Side-chain changes in a minibinder for a peptidoglycan endopeptidase

The target is a peptidoglycan endopeptidase from Sphingomonadaceae.

Target sequence: MEEVLGRARALIGVRFRLHGRDPATGLDCVGLVALAIARPDVGPRGYALRMDDPMRAAGWAAAADLMAGTGAAGEIVLLRPAAGQLHLGIANGSGGIVHADAGLGRVVERPGPLPWPVLARWRIKGEG

Starting binder sequence: PERIDVEVVKETPQDIYFFGVYRDGDKRIETRFVMPFTPELPTRELVIRAAEAWFRSYVKEVQ

Computed backbone of the complex, before any changes:
């Protein structure tokens, strides 16, 4: 929980890069989550999210051996910011997220409450 | 003496993007965050006040 959020917060300011997995060159929402949960090699399918397909996100979560979330800080949150868009972030414990924001071009925190529907939450095993 | 600042980085009709900096001697804490306009915070000035309050709370949380 606090370890995942702490890792995510340490990445605030890193540039956004579509398909980015290296903080030195940039991260997308999947890259941020992978680093925050300390599982950068969770598998290629785990990062191949399609727009507007929550079943692929659920498939990724299952392949990454994630558990259903409970509402705690540090959980992975699946969001729908707009029709045809899915997005991932790390819950901050006050109704918001840390995420890689394409519009701003950087990893930022949105304190909360979120203005977008939350479709799912996941947590890593053993860390809560 | 401590000093807290939130700088407006970018503003849209829906959100204001901030860069927050806390300084106290050699200690420096900074973050980047986004605050929305809401019915409770419909003006730029109110959103900025909420951002300052949130950032003060954030600094306490991460210290």
């Amino acid at each position: 929980m606090e370890e995942v959020l702490g890792r995510a917060r340490a990445l605030i300011g890193v540039r956004f890069r579509l398909h980015g997995r290296d903080p030195a060159t940039g991260l997308d929402c999947v890259g941020l989550v992978a680093l925050a949960i300390a599982r950068p090699d969770v598998g290629p399918r785990g990062y191949a999210l399609r727009m507007d397909d929550p079943m692929r996100a659920a498939g990724w979560a299952a392949a990454a051996d994630l558990m259903a979330g409970t509402g705690a800080a540090g959980e992975i949150v699946l969001l729908r910011p707009a029709a045809g868009q899915l997005h991932l972030g790390i819950a901050n414990g006050s109704g918001g997220i840390v995420h890689a924001d394409a519009g701003l071009g950087r990893v930022v925190e949105r304190p909360g409450p979120l203005p977008w529907p939350v479709l799912a939450r996941w947590r890593i095993k053993g860390e809560g | 003496p401590e000093r807290i600042d939130v700088e407006v980085v970018k503003e849209t009709p829906q959100d204001i993007y901030f860069f927050g900096v806390y300084r106290d001697g050699d200690k420096r804490i900074e973050t980047r965050f986004v605050m929305p306009f809401t019915p409770e915070l419909p003006t730029r000035e109110l959103v900025i006040r909420a951002a300052e309050a949130w950032f003060r709370s954030y600094v306490k949380e991460v210290q």

All structures and effects described here are computational predictions, and none is a measurement.

The first step puts tryptophan in place of the binder's Phe33 and tyrosine in place of its Glu61, and predicted affinity falls sharply. In the starting design, Phe33 lies on the third strand against the target's Glu109 and Pro111, while Glu61, on the helix, forms a salt bridge with the target's Arg9. The variant cannot be placed reliably on the target. Tyrosine lacks the charge for that bridge, and tryptophan may be too bulky, but their effects cannot be separated. The starting design remains the template, meaning the best design so far, on which each step is made.

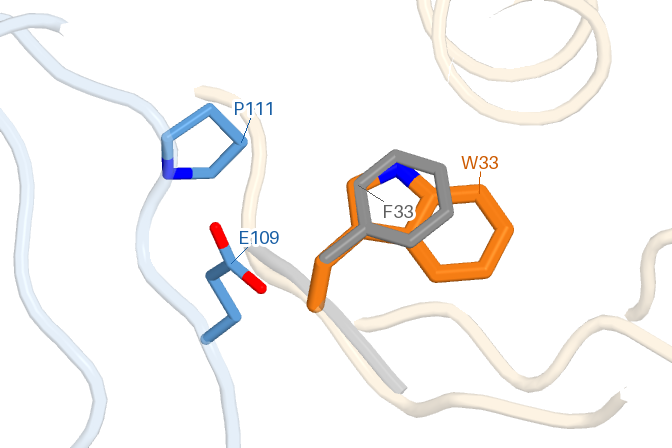
Tryptophan in place of Phe33 near the target's Glu109 and Pro111, with the old side chain gray, the new one orange and target residues blue. These views use one predicted model apiece and draw its polar contacts as dashes; the text counts only contacts that most of the models share.

Next the binder takes isoleucine in place of Val9 and histidine in place of Gln14. Predicted affinity is higher. Position 9 is on the first strand and position 14 in a loop, and neither keeps a steady contact with the target before or after, so the contacts do not explain the gain. Both changes enter the template.

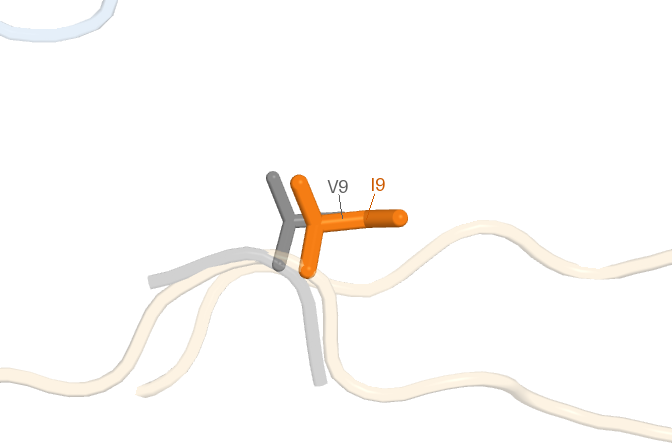
Isoleucine in place of the binder's Val9, with no target residue close enough to be drawn.

With glutamine in place of Arg32 and histidine in place of Tyr58, the binder underperforms in silico by a wide margin. Arg32, on the third strand, touches the target's Ile12 and makes a backbone hydrogen bond with its Glu109, but also brings a positive charge close to its Arg106. Glutamine keeps both contacts and removes the like charge. On the helix, histidine still meets the target's Arg9, as Tyr58 does. Its smaller ring may cover that arginine less well, though the contacts show no clear cause. The template is unchanged.

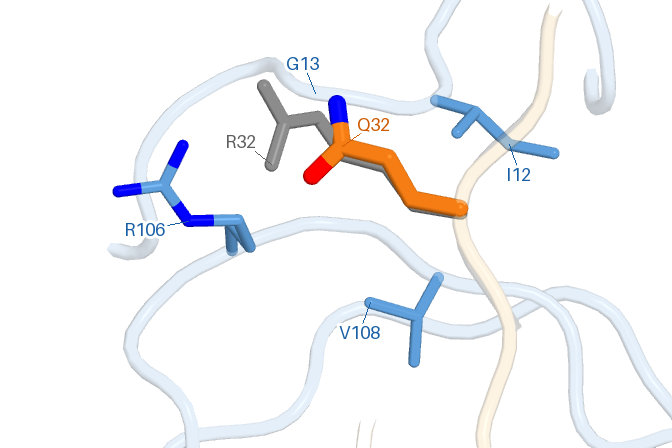
Glutamine in place of Arg32, with the target's Ile12, Gly13, Arg106 and Val108.

Tryptophan in place of the binder's Tyr17, together with phenylalanine in place of its Met35, gives a large predicted loss. In the template, Tyr17 on the second strand rests against the target's Leu104 and Val108, and Met35 on the third lies against its Pro111. No dependable arrangement of the new complex emerges. Both replacements are bulkier, so crowding is a plausible cause, and neither is kept.

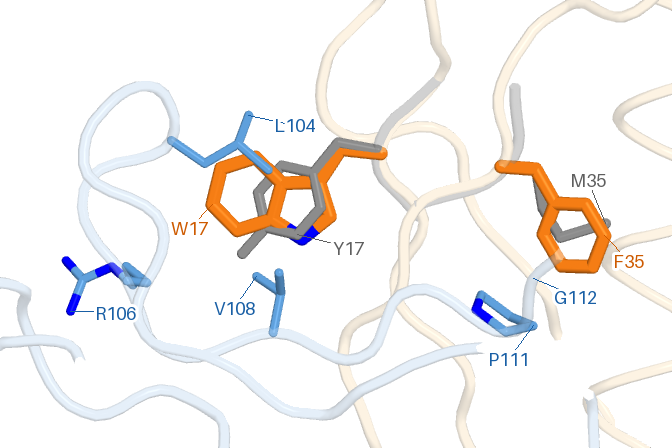
Tryptophan in place of Tyr17 and phenylalanine in place of Met35, with the target's Leu104, Val108 and Pro111.

The following step sets serine in place of Thr31 and methionine in place of Arg32 on the binder, and predicted affinity increases. Serine, like threonine, only grazes the target's Ile12. Met32 keeps the backbone bond to the target's Glu109 and trades contact with Ile12 for its Gly13, Leu104, Arg106 and Val108. A flexible, nonpolar chain probably suits this patch because it can lie along the arginine without repelling it. Losing the charge may not be enough, since the glutamine variant does that too.

Elsewhere, the binder's Ile9 and Lys10 now reach the target's Leu104, and Lys10 hydrogen bonds to the backbone of its Gly103. The binder's Phe33 loses the target's Pro111, and its Val34 loses the target's Val108. The gain belongs to the pair of changes, and both are carried forward.

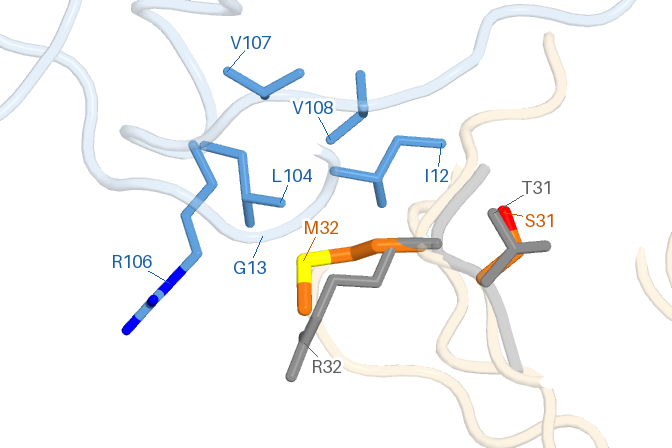
Methionine in place of Arg32 and serine in place of Thr31, with the target's Ile12, Gly13, Leu104, Arg106 and Val108.

Arginine in place of the binder's Tyr17 and glutamate in place of its Trp54 are expected to hurt greatly. In the current template, Tyr17 hydrogen bonds to the target's Asp101 and lies against that residue, Leu104 and Val108. Trp54 reaches from the helix to the target's Glu109 and Pro111. The variant's position on the target is uncertain. Arginine could in principle pair with Asp101, but the step removes aromatic surface at both sites and may bring like charges together at Glu109. The template stays.

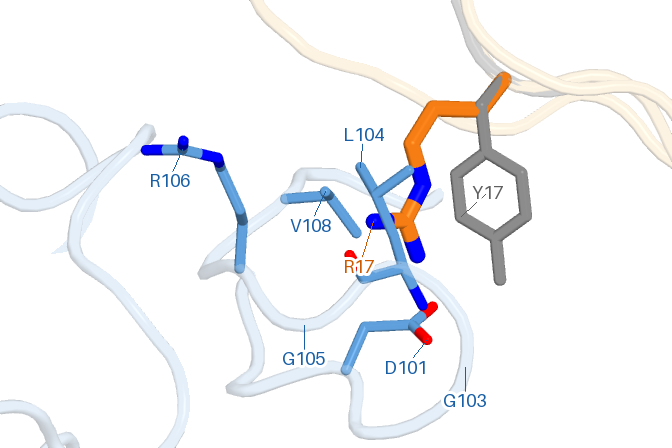
Arginine in place of Tyr17, laid onto the earlier design's pose, with the target's Asp101, Leu104, Arg106 and Val108.

When the binder has alanine in place of Ser31 and glutamine in place of Met32, predicted affinity is much lower. The model offers no trustworthy complex. Ser31 has little contact to lose, so suspicion falls on the polar amide replacing methionine beside the target's Leu104 and Val108. That reading agrees with the earlier glutamine variant, although both carry a second change. The pair is dropped.

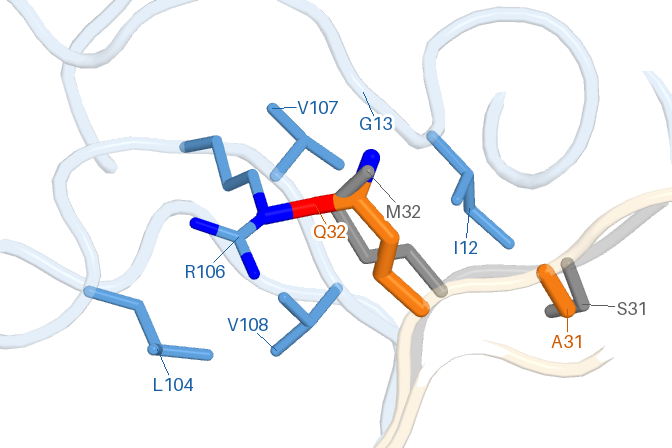
Glutamine in place of Met32 and alanine in place of Ser31, with the target's Ile12, Leu104, Arg106 and Val108.

Lysine in place of the binder's Met32, with aspartate in place of its Tyr58, also leaves the template far ahead in silico. The binding mode is unresolved. Lysine would return a positive charge to the neighborhood of the target's Arg106. Aspartate might attract the target's Arg9, but it is short and lacks the broad ring that tyrosine lays against that residue. Either change could be responsible.

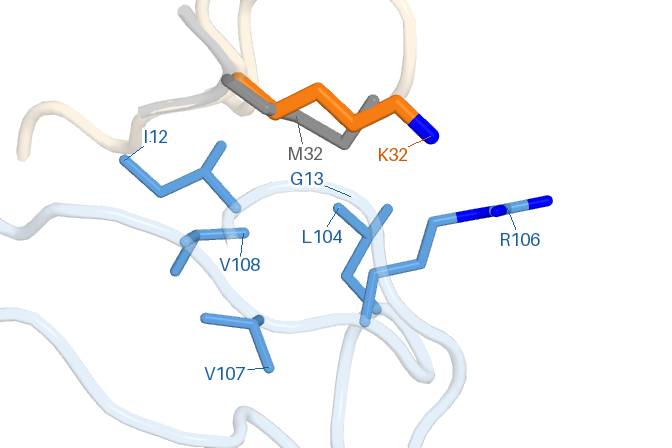
Lysine in place of Met32, laid onto the earlier design's pose, with the target's Leu104, Arg106 and Val108.

The next step brings valine in place of Ser31 and aspartate in place of Glu61 to the binder. Predicted affinity decreases steeply, and the variant is not retained. With no reliable placement, the cause is open. Aspartate keeps the negative charge but is one carbon shorter, so it may not reach the target's Arg9. Valine adds a branched, nonpolar group where serine merely brushes the target's Ile12.

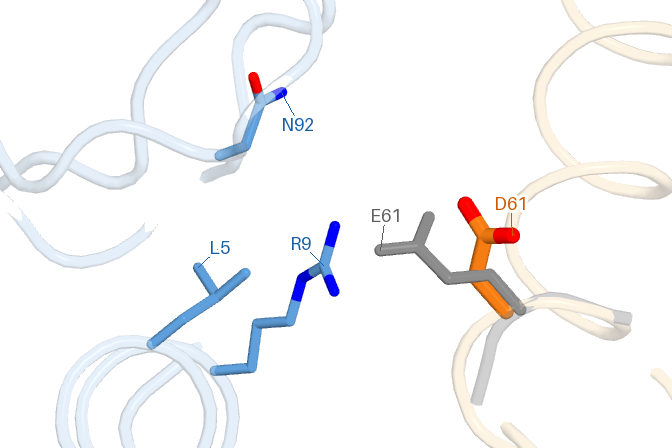
Aspartate in place of Glu61, laid onto the earlier design's pose, with the target's Leu5, Arg9 and Asn92.

Tryptophan in place of Met32 and histidine in place of Val34, both on the binder's third strand, produce a heavy predicted loss. Both keep their backbone bonds to the target's Glu109. Trp32 touches the target's Ile12, Gly13 and Arg106 but no longer Leu104 or Val108. His34 retains valine's contact with the target's Arg110, reaches its Val108 and hydrogen bonds to its His99, and the binder's Pro36 settles against Arg110.

However, the binder's Ile9 leaves the target's Leu104, and its Tyr17 leaves the target's Val108. The larger rings may disturb the fit of the neighboring strands, a reminder that an added hydrogen bond does not guarantee a gain. The template holds.

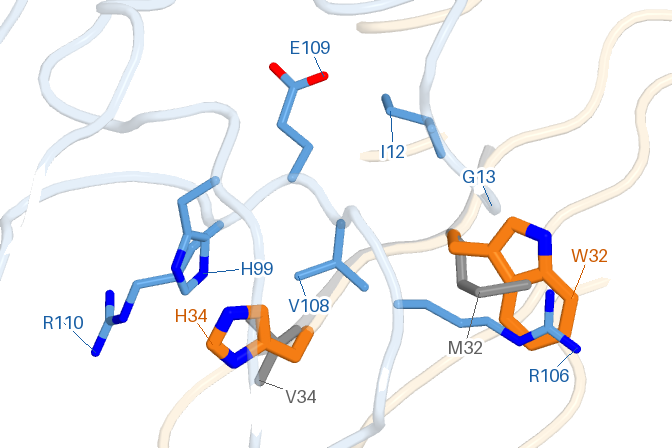
Tryptophan in place of Met32 and histidine in place of Val34, with the target's Ile12, His99, Arg106, Val108 and Arg110.

A binder with glutamine in place of Tyr17 and tyrosine in place of Phe33 greatly underperforms in silico. Tyr33 meets the target's Glu109 as phenylalanine does. Gln17 keeps only the target's Leu104, giving up Val108 and the hydrogen bond to Asp101. The binder's Ile9 and Met32 also lose Leu104, while its Val34 picks up Leu104 and Val108. The disruption suggests that position 17 matters more here, though it is not tested alone. Neither change is adopted.

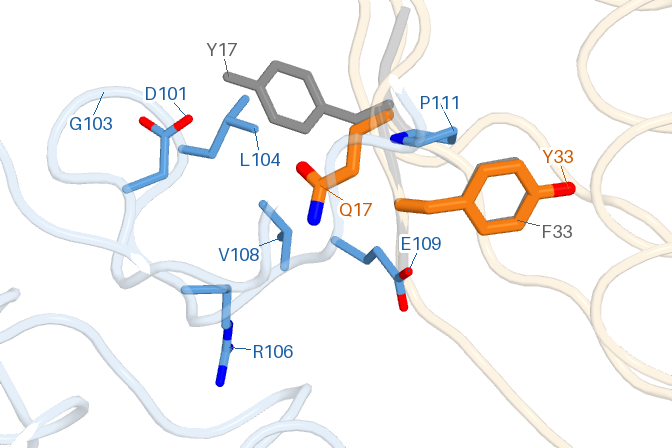
Glutamine in place of Tyr17 and tyrosine in place of Phe33, with the target's Asp101, Leu104, Val108 and Glu109.

Aspartate in place of the binder's Pro36 and methionine in place of its Trp54 lower predicted affinity by a large amount. Pro36, on the third strand, only skims the target's Arg110, and an acid there might seem a natural partner. Yet no credible complex is obtained. Methionine is nonpolar but may be a poor substitute for the flat tryptophan ring against the target's Glu109 and Pro111, which could mask any benefit from aspartate. The template is kept.

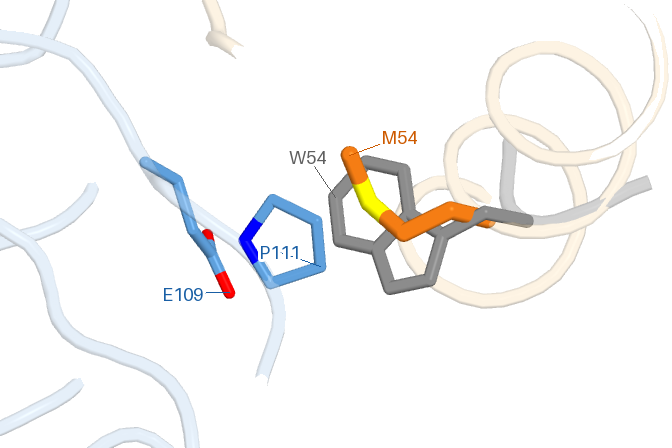
Methionine in place of Trp54, with the target's Glu109 and Pro111.

With valine in place of the binder's Lys10 and asparagine in place of its Ser31, predicted affinity is far lower, and both changes are set aside. The prediction does not settle on a position for the binder. Lys10 reaches from the first strand to the target's Leu104 and the backbone of its Gly103, and valine has neither the length nor a side-chain hydrogen bond donor. The part played by asparagine, near the target's Ile12, is unknown.

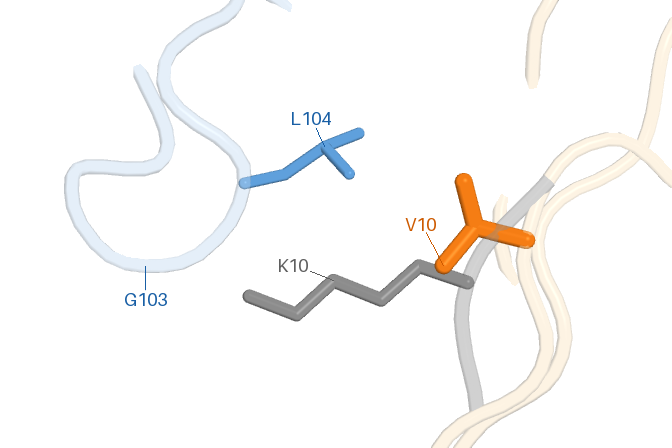
Valine in place of Lys10, with the target's Gly103 and Leu104.

Alanine in place of Ile9 and histidine in place of Tyr17 are expected to hurt the binder severely. Both original residues touch the target's Leu104, and both replacements are smaller. The variant has no well-defined placement. Thinner nonpolar cover over Leu104 is a reasonable explanation, and histidine may also fall short of the target's Asp101. The template does not change.

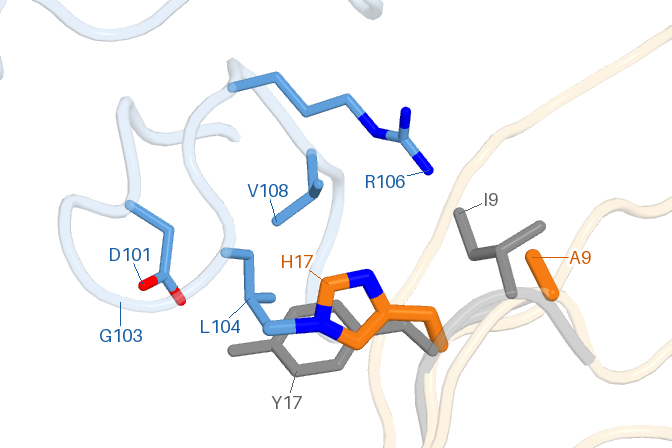
Histidine in place of Tyr17 and alanine in place of Ile9, with the target's Asp101, Gly103, Leu104 and Val108.

Alanine in place of the binder's Ser31, with asparagine in place of its Pro36, yields a predicted gain. Ala31 remains marginal to the target's Ile12. Asn36 hydrogen bonds to the target's Arg110 and touches its Pro115, which fits an amide's ability to accept a hydrogen bond from arginine. The binder's Val62 gains the target's Met1, while its Tyr17 and Met32 lose the target's Val108, and Met32 loses Leu104 too.

Asparagine is the likelier contributor, but it is not isolated. Since alanine is tolerated here, glutamine looks the more probable cause of the earlier loss with Ala31 and Gln32. Both changes join the template.

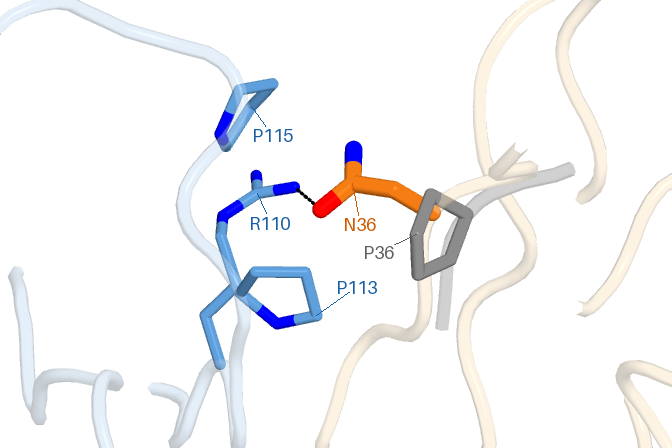
Asparagine in place of Pro36, with the target's Arg110, Pro113 and Pro115.

Lysine in place of Tyr58 and lysine in place of Val62, both on the binder's helix, cause a large decrease in predicted affinity. Lys58 puts a like charge beside the target's Arg9, Lys62 does not hold the contact with the target's Met1, and the binder's Glu61 loses its salt bridge to Arg9. Met32 of the binder regains the target's Leu104 and Val108, but this appears not to compensate. Positive charge seems ill suited here, and the template stands.

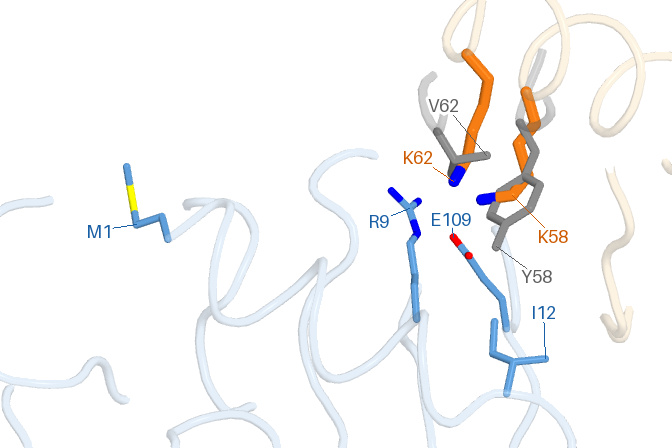
Lysines in place of Tyr58 and Val62, with the target's Met1 and Arg9.

With leucine in place of Tyr17 and tyrosine in place of Met32, the binder underperforms badly in silico. Leu17 touches the target's Leu104 but loses its Asp101. Tyr32 keeps methionine's contacts and adds the target's Ile12, and the binder's Val34 gains the target's Val108. The binder's Ile9 and Lys10, though, both lose contact with the target's Leu104. Ile9 also loses it in the Trp32 variant, hinting that a large ring here displaces the first strand. These changes are discarded.

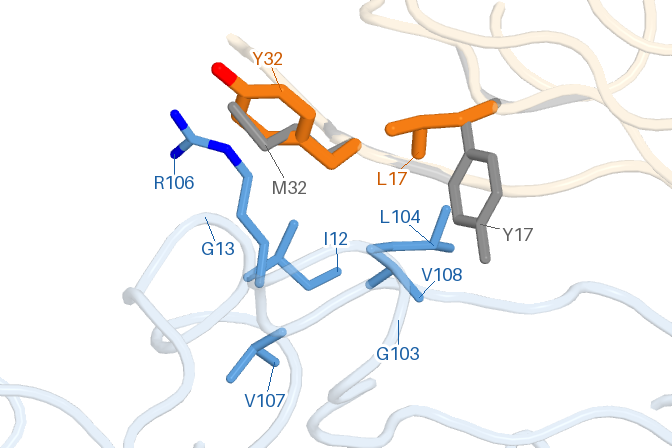
Tyrosine in place of Met32 and leucine in place of Tyr17, with the target's Ile12, Gly13, Leu104, Arg106 and Val108.

Phenylalanine in place of the binder's Tyr17 and tyrosine in place of its Glu61 bring a large predicted loss. The modelled complex is unreliable. Phenylalanine keeps the ring but lacks the hydroxyl to bond with the target's Asp101, and tyrosine cannot form the salt bridge to its Arg9. Tyr61 also appears in the loss at the first step, so this result does not establish the hydroxyl's importance by itself. The template is retained.

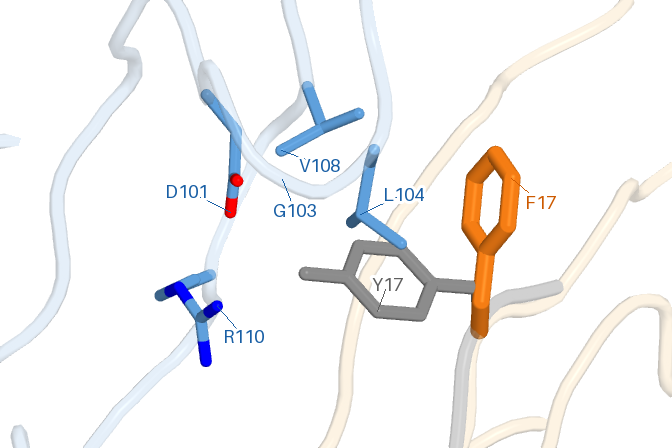
Phenylalanine in place of Tyr17, with the target's Asp101, Leu104 and Val108.

The best design overall is that template, which differs from the start by Ile9, His14, Ala31, Met32 and Asn36. Its predicted affinity is much higher than the starting design's, and its interface is modelled with confidence.

Final binder sequence: PERIDVEVIKETPHDIYFFGVYRDGDKRIEAMFVMNFTPELPTRELVIRAAEAWFRSYVKEVQ

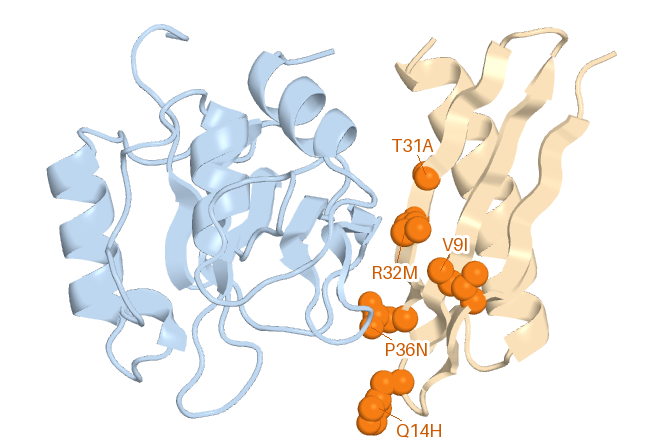
The whole final complex, with the target pale blue, the binder pale orange and the side chains that differ from the start as orange spheres.

The predictions favor a binder whose third strand pairs with the target's strand, through backbone bonds from binder positions 32 and 34 to the target's Glu109. At position 32 they prefer flexible, uncharged methionine beside the target's Gly13 and Arg106. The target's Arg110 is met by the binder's Val34, a salt bridge from Asp15 and a hydrogen bond from Asn36. The binder's Phe33 and Trp54 supply rings against the target's Glu109, its Trp54 and Met35 cover the target's Pro111, and its Thr38 touches the target's Pro113.

Around the target's Leu104, the favored binder residues are nonpolar Ile9, a long hydrogen bond donor in Lys10, and Tyr17, whose ring and hydroxyl also engage the target's Asp101. On the binder's helix, the models favor aromatic Tyr58 and full-length, acidic Glu61 against the target's Arg9, with nonpolar Val62 at its Met1.

Because every change is tested in a pair, the warnings are inferences. The predictions argue against positive charge near the target's Arg9 or Arg106, against glutamine or large rings at binder position 32, and against replacing the binder's Tyr17, Trp54, Tyr58 or Glu61 with any of the residues tried.